User: The target is a MoaF-like domain-containing protein. How can a small helical binder cover its sheet of strands, where greasy and aromatic side chains lie among polar ones that are costly to bury without partners?

Target: MKKALSVLLLSGLLATSATISAQEIDPHAVPLATASEFIATGKSYNVDFGDQKFRLDFKSPAEMTFTSPDGKNKADVAITTTKVGDGVYMIYWSRRAGQHVVHVDDFKNGVSYTNIVLPDGSISRRQGTLIEIK

Starting minibinder: MSEEERAREDAAYEEFVEQLYEASGGDKEKAVRIRDAILSLVRNPEARRRMSPAPLRVLRRLQ

The predicted pose of the binder on its target:
């Protein structure tokens, strides 16, 4: 199933396999972050790139809500998350306007690096802070 | 690190790449844009310093 990643994204790790955890954990076979591994699960963050700011609420390594500073633009998005270092995750999602967003988020040091591919194919690059909202 | 151990680590990140491409829904233009976003991040020295070797090996191959 191609890693039928689509299947995984849809429901696989969510529904049926959740109760059989011990034999499912192969440290070499799981590129996606699990809820227990993802440091940001259940937490909220302010991301500040200087010219752009967002609130990110991580429900799981597969689901996040982002909110604009004025609260008027809020969206629940499916995300794809993998651990790429100690407390560091690469996170991808897309927006309906044709934007493709990739972050490298260092949750331990509070730093975010983002590349956004815009509809015309150009790339917007930002970096900034990633601060937990307690 | 042995060659076999490295291959196992790489396979895990190759799976992540497949999942990203499946998120494109089979649209080749979207897949190229996802690849370009990843490569631009992997080529950023500051972002790269935050990453371990295995994801870097795999993600750099997306050319």
């Amino acid at each position: 199933m191609k890693k039928a990643l689509s299947v995984l994204l849809l429901s696989g790790l969510l529904a049926t396999s959740a109760t059989i955890s011990a034999q499912e954990i192969d440290p070499h076979a799981v590129p996606l972050a699990t809820a227990s591994e993802f440091i940001a699960t259940g937490k909220s963050y302010n991301v500040d790139f200087g010219d752009q700011k967002f609130r990110l609420d991580f429900k799981s390594p597969a689901e996040m809500t982002f909110t604009s500073p004025d609260g008027k633009n809020k969206a629940d998005v499916a995300i794809t998350t993998t651990k790429v270092g100690d407390g560091v995750y690469m996170i991808y999602w897309s927006r309906r306007a044709g934007q493709h967003v990739v972050h490298v988020d260092d949750f331990k040091n509070g730093v975010s690096y983002t590349n956004i591919v815009l509809p015309d194919g150009s790339i917007s690059r930002r970096q900034g802070t990633l601060i937990e909202i307690k | 690190m042995s060659e076999e151990e490295r291959a196992r680590e790489d396979a895990a990140y190759e799976e992540f790449v497949e999942q990203l491409y499946e998120a494109s829904g089979g649209d080749k233009e979207k897949a190229v844009r996802i690849r370009d976003a990843i490569l631009s991040l992997v080529r950023n020295p500051e972002a790269r310093r935050r990453m371990s070797p295995a994801p870097l090996r795999v993600l750099r191959r997306l050319q």

Advisor: It has to match both shape and chemistry. Each trial tests binder replacements against the template, the best design so far. All structures and outcomes here are computed predictions, not laboratory measurements.

User: The first trial makes E18D and M51V. Binder E18 grazes target K2, and loop residue M51 rests on target V84. What happens?

Advisor: The calculation strongly disfavors the pair and finds no reliable placement. Valine may be too short to replace methionine, though neither change is isolated.

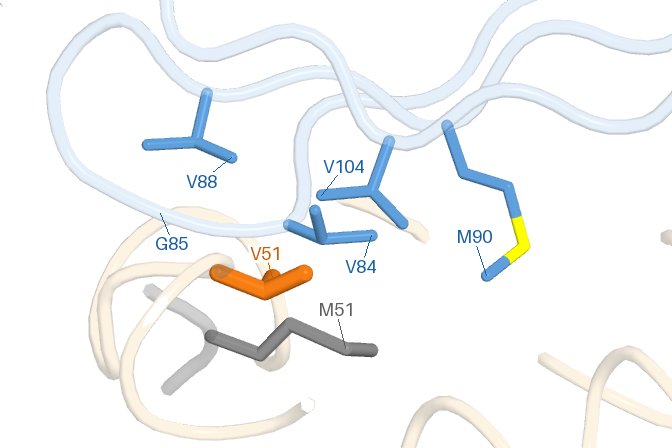
M51V overlaid near target V84 and V104, with the old side chain gray, the new orange and target residues blue. These views use one predicted model apiece and draw its polar contacts as dashes; a bond that most other predictions lack is treated as absent in the text.

User: What about I34G, where the second helix meets target Y92?

Advisor: It is disfavored, and the pose becomes uncertain. Glycine removes the nonpolar contact and probably loosens the helix.

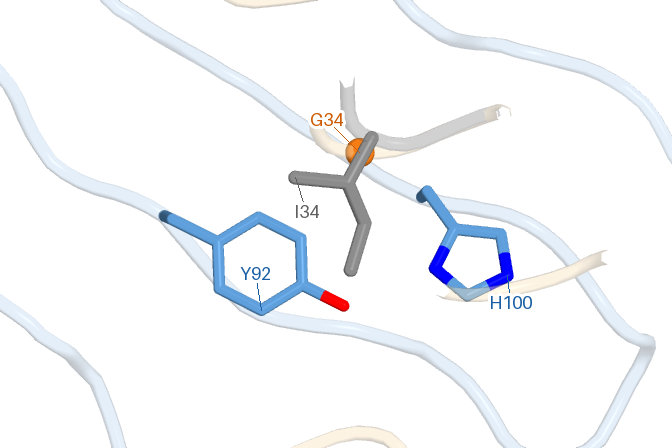
I34G overlaid near target Y92 and H100.

User: And I34W, at that same contact with target Y92?

Advisor: This is strongly disfavored, with no dependable pose. Taken with glycine, it suggests a space that suits a medium-sized side chain.

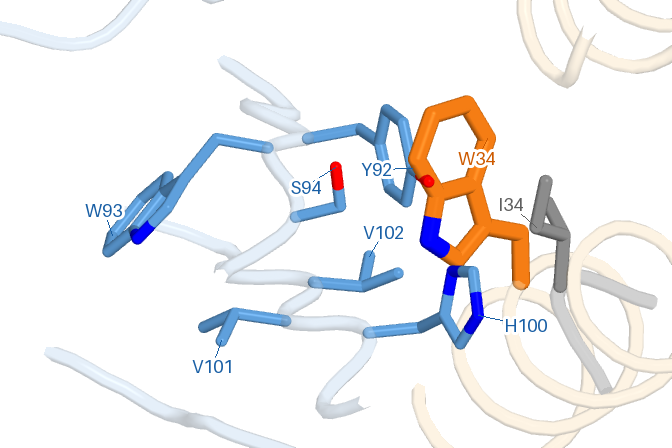
I34W overlaid near target Y92, H100 and V102.

User: Take F16Q with R33M. Binder F16 lies against target L32, T80, T81, T82 and M90. Binder R33 touches target V117 and hydrogen-bonds to the backbone of L118 and P119.

Advisor: The calculation strongly disfavors them and cannot settle the complex. Trading a broad aromatic contact for a polar amide is a plausible cause, as is losing arginine's hydrogen bonds.

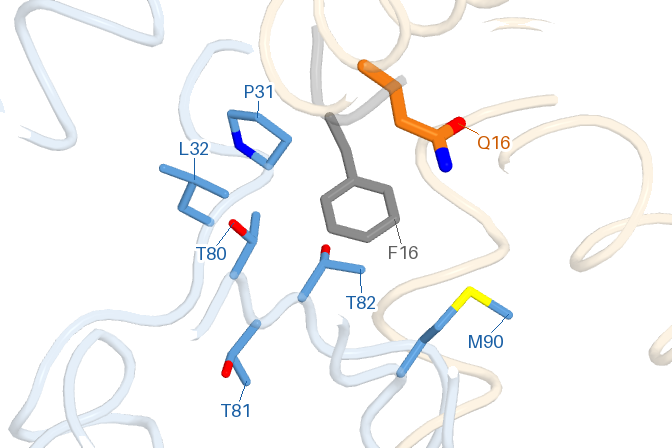
F16Q overlaid near target L32, T82 and M90.

User: How do Q19E and L41A fare? Binder Q19 touches target L32, while L41 sits among target V102, H103, V104, Y113 and N115.

Advisor: They are strongly disfavored, leaving the placement unclear. Alanine probably leaves a hollow in the middle of the interface, though glutamate may contribute.

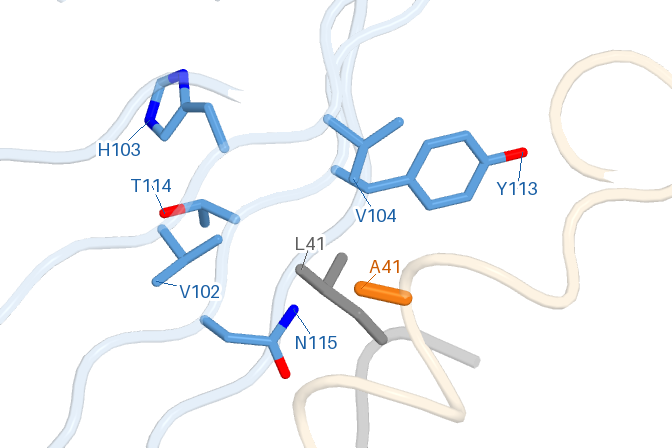
L41A with target V102, V104, Y113 and N115.

User: Binder A37 faces target V102. What does A37K do?

Advisor: Lysine is strongly disfavored, and no convincing pose emerges. A long, charged chain likely fits badly where the helix approaches a nonpolar surface.

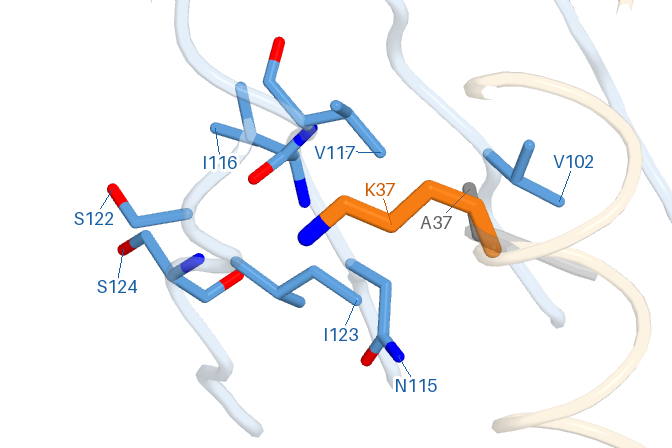
A37K overlaid near target V102, N115 and I123.

User: Suppose Q19E, at the contact with target L32, comes with E22D, which has no lasting target contact.

Advisor: That combination is disfavored, with an uncertain pose. Negative charge may not suit position 19, or aspartate may weaken the first helix.

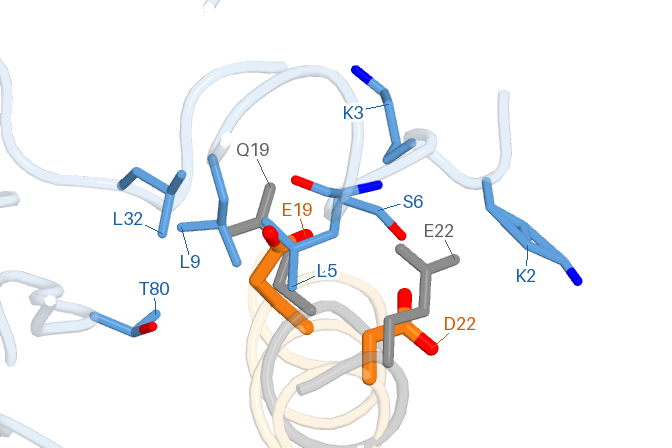
Q19E and E22D overlaid near target K2, L32 and T80.

User: What of A47Y and S52V? Binder A47 touches target Y113, and loop residue S52 hydrogen-bonds to target V84's backbone.

Advisor: The calculation strongly disfavors them and offers no trustworthy arrangement. Tyrosine may crowd the third helix's contact, while valine lacks serine's bonding hydroxyl.

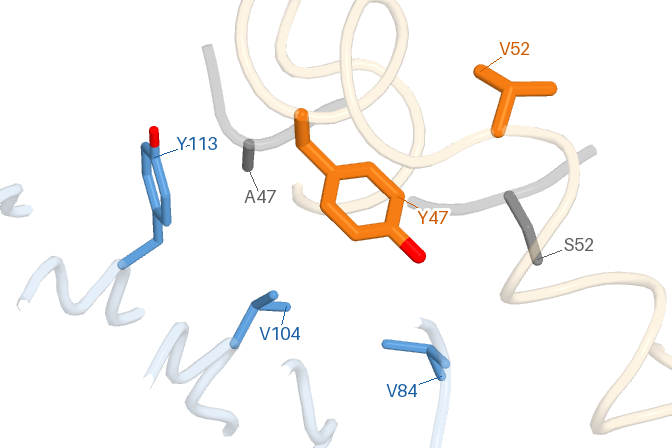
A47Y and S52V with target V84, V104 and Y113.

User: And E22A with I34R? Binder E22 has no steady partner, and I34 leans on target Y92.

Advisor: These are strongly disfavored, without a reliable pose. The other replacements at 34 make the long, charged arginine the likelier cause.

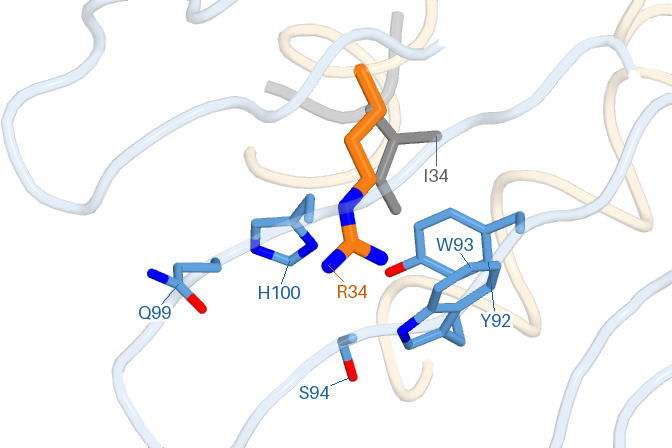
I34R overlaid near target Y92, S94 and H100.

User: Consider A47V and P55A. Binder A47 meets target Y113, and P55, in the fourth helix, meets target V84.

Advisor: The calculation favors this pair, which becomes the template. Binder V47 reaches target V104 as well as Y113, and A55 still touches target V84. The pose shifts, separating binder F16 and L20 from target T80 and breaking binder R33's bond to target P119. Valine plausibly fills spare nonpolar space, but either replacement could be responsible.

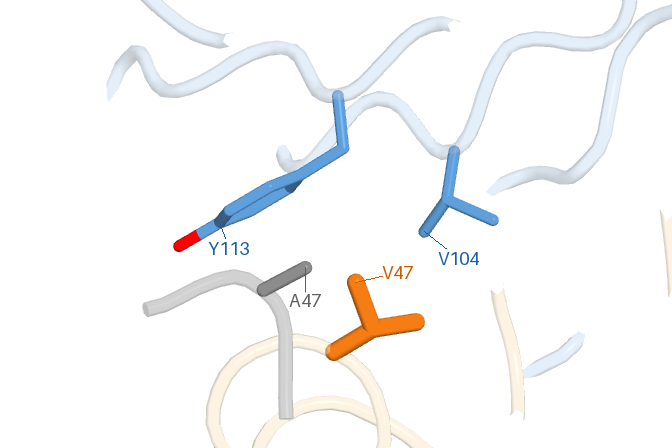
A47V with target V104 and Y113.

User: Binder R33 now lies along target H100 and V117. How does R33Y compare?

Advisor: It is strongly disfavored, and the placement becomes doubtful. A rigid ring may not follow the surface as flexible, charged arginine does.

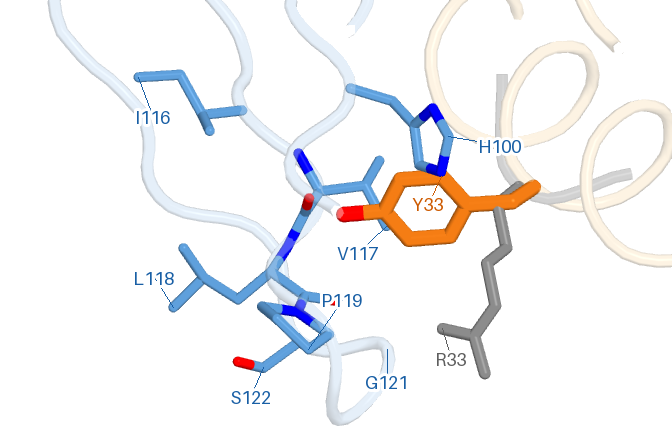
R33Y overlaid near target H100, V117 and P119.

User: What about A37F with S40A? Binder A37 touches target V102, and S40 hydrogen-bonds to target N115 and R125.

Advisor: The calculation strongly disfavors them, with no settled pose. Phenylalanine, like lysine, may be too large at 37, and alanine cannot supply serine's side-chain bonds.

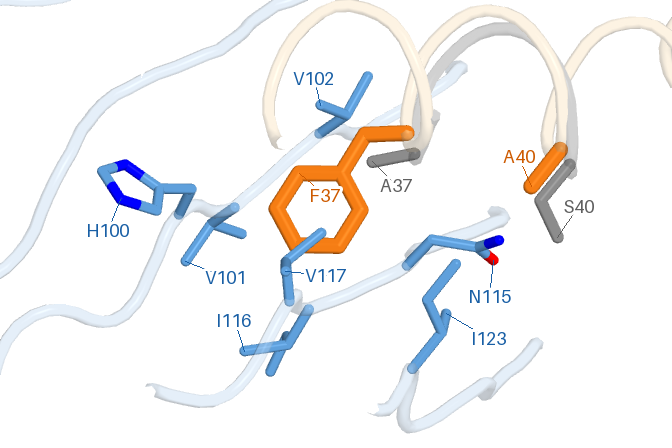
A37F and S40A overlaid near target V102, N115 and I123.

User: In this template, binder Q19 touches target T80 and hydrogen-bonds to target T82. What follows from Q19K?

Advisor: Lysine is favored and carried forward. It keeps the contact with target T80, while the T82 bond is absent here but appears in later predictions. Positive charge may suit this spot, though the contacts do not explain the gain.

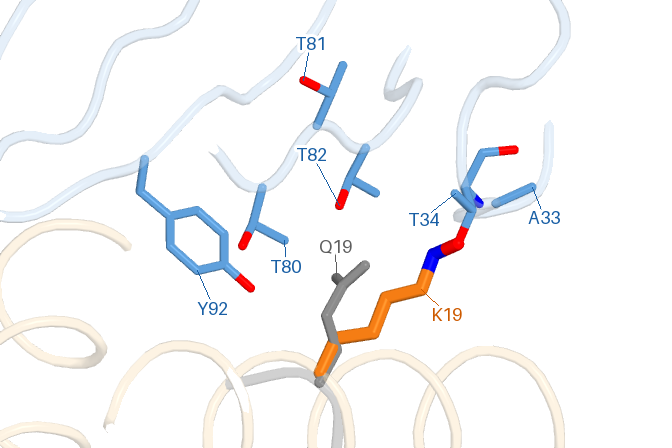
Q19K with target T80, T82 and Y92.

User: Take E15R and N44D. Binder E15 brushes target L32 and T34, and loop residue N44 skims target Y113.

Advisor: Favored by the calculation, both enter the template. Binder D44 forms a salt bridge with target R125, while R15 has no steady partner. Binder L41 gains target T114, and binder R50 loses target V111. The new charge pair is the likeliest explanation, although it is not tested alone.

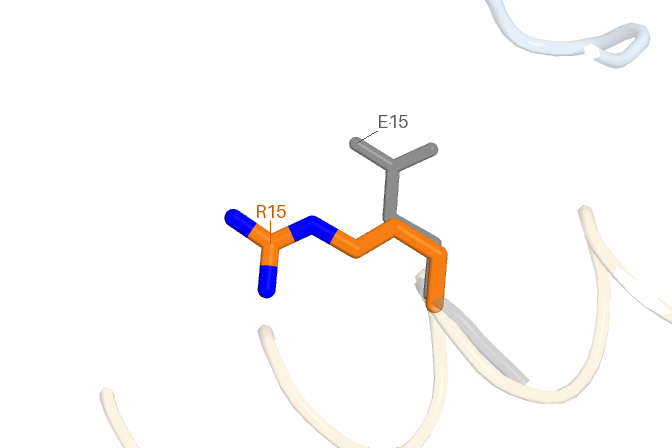
E15R, with the old binder overlaid on the new pose and no target residue near enough to draw.

User: How about D44E and R50E? Binder D44 pairs with target R125. Binder R50 touches target V88, forms a salt bridge with D106 and hydrogen-bonds to Y113.

Advisor: They are strongly disfavored, and no dependable complex results. Glutamate at 50 probably repels target D106, and the longer acid at 44 may misalign its bridge.

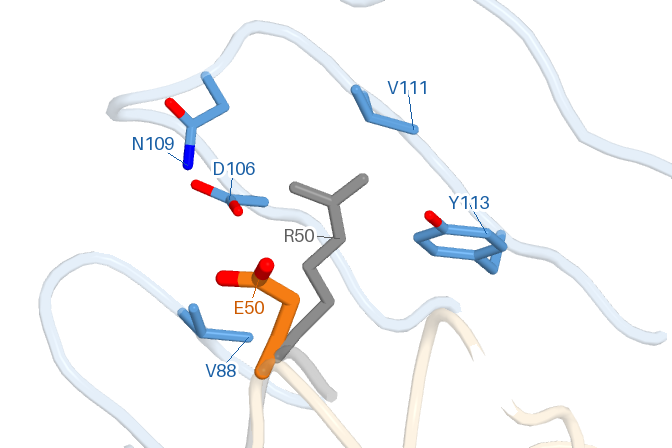
R50E overlaid near target V88, D106 and Y113.

User: And S40N with L59T? Binder S40 hydrogen-bonds to target N115, and L59 rests against target L32.

Advisor: The calculation strongly disfavors the pair. In a shifted pose, binder N40 keeps that bond, touches target I123 and makes a backbone hydrogen bond with target R125. However, binder T59 has no lasting contact, binder F16 and V58 leave target L32, and binder A54 leaves target P31. Lost nonpolar cover on this target loop may outweigh gains elsewhere.

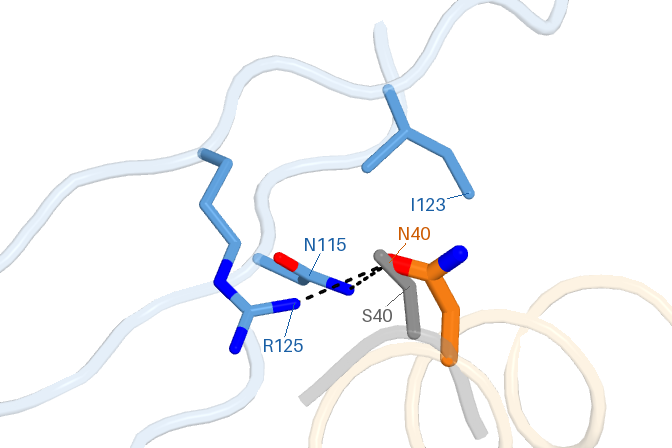
S40N with target N115, I123 and R125.

User: What do K19Q and V47A do? Binder K19 touches target T80 and hydrogen-bonds to T82, while binder V47 spans target V104 and Y113.

Advisor: Restoring these starting residues is strongly disfavored. The binder shifts, its Q19 moves to target P31, and its A47 keeps only target Y113. This fits the earlier gains at both positions without separating their effects.

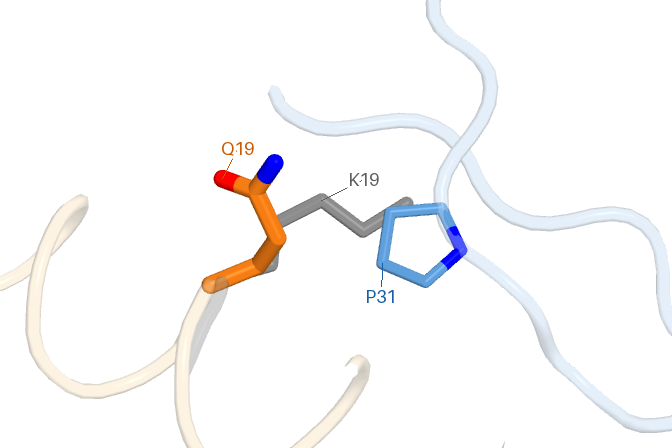
K19Q near target P31, with the old binder overlaid on the new pose.

User: Consider K19A and M51L. Binder K19 meets target T80 and T82, and M51 contacts target V84 and V104.

Advisor: The calculation disfavors them. Binder A19 only grazes target T80 and Y92, and L51 keeps target V84 but loses V104, although binder L59 gains target M90. Both replacements probably lack the necessary reach.

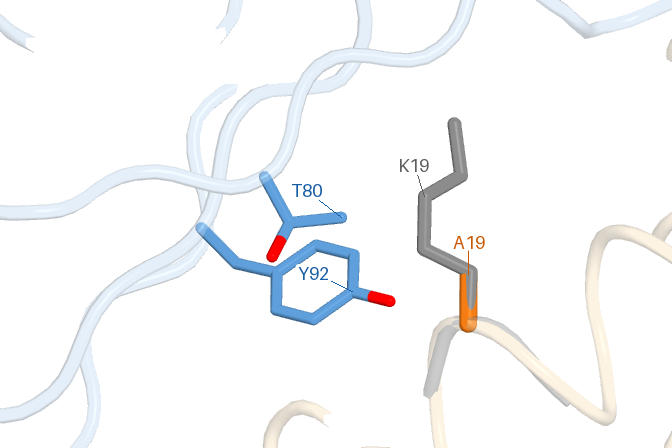
K19A near target T80 and Y92, with the old binder overlaid on the new pose.

User: What about S52Y with R57Y? Binder S52 shares a backbone hydrogen bond with target V84, and binder R57 has no steady partner.

Advisor: They are strongly disfavored, with no credible placement. A bulky ring may disturb the loop's backbone pairing, though an effect from position 57 cannot be excluded.

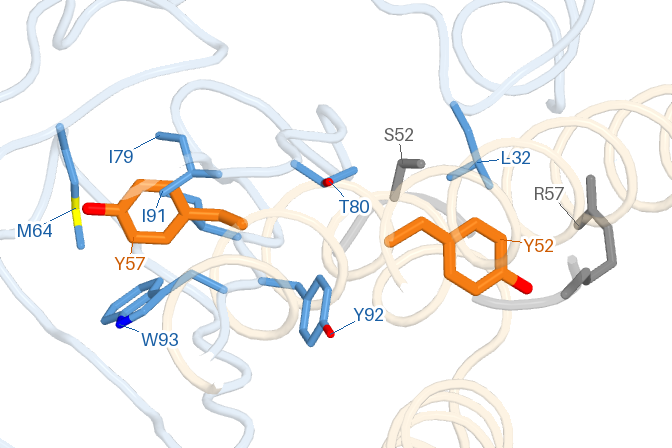
R57Y and S52Y overlaid on the earlier pose, with target L32, T80 and Y92.

User: Which design comes out best overall?

Advisor: The calculation strongly favors the one carrying E15R, Q19K, N44D, A47V and P55A over the start, and predicts its interface with confidence.

Its sequence: MSEEERAREDAAYERFVEKLYEASGGDKEKAVRIRDAILSLVRDPEVRRRMSPAALRVLRRLQ

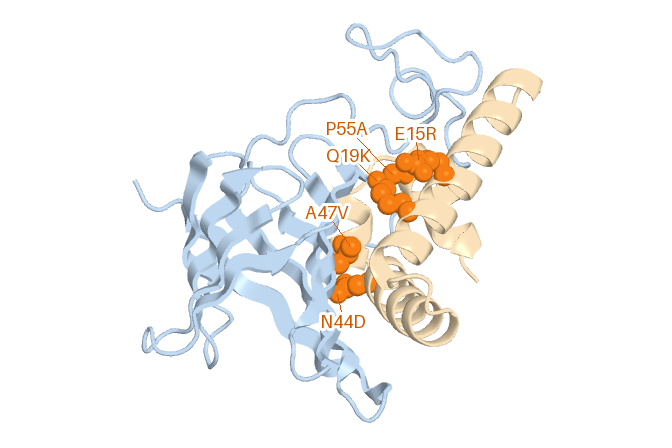
The whole complex, with the target pale blue, the binder pale orange and side chains changed from the start as orange spheres.

User: So what does this target want from a binder?

Advisor: The predictions favor a closely fitted nonpolar center. That means binder F16 against target L32 and M90, a medium aliphatic I34 against target Y92, and a small A37 beside L41 over target V102 and N115. Binder V47 and the long M51 reach target V104, while binder V58 and L59 cover target L32.

Around that center, they favor matched polar groups: binder D44 opposite target R125, binder R50 opposite target D106, and binder K19 near target T80 and T82. Flexible binder R33 lies along target V117, and the small S40 and S52 hydrogen-bond to target N115 and V84's backbone, respectively.

Many of these preferences are inferred from paired replacements. The clearest things to avoid are glycine or tryptophan at binder position 34, lysine at 37 and tyrosine at 33. Less directly, the predictions argue against acids at 19 or 50, bulk at 37 or 52, an aromatic ring at 47, and smaller or more polar side chains at 16, 41, 51 and 59.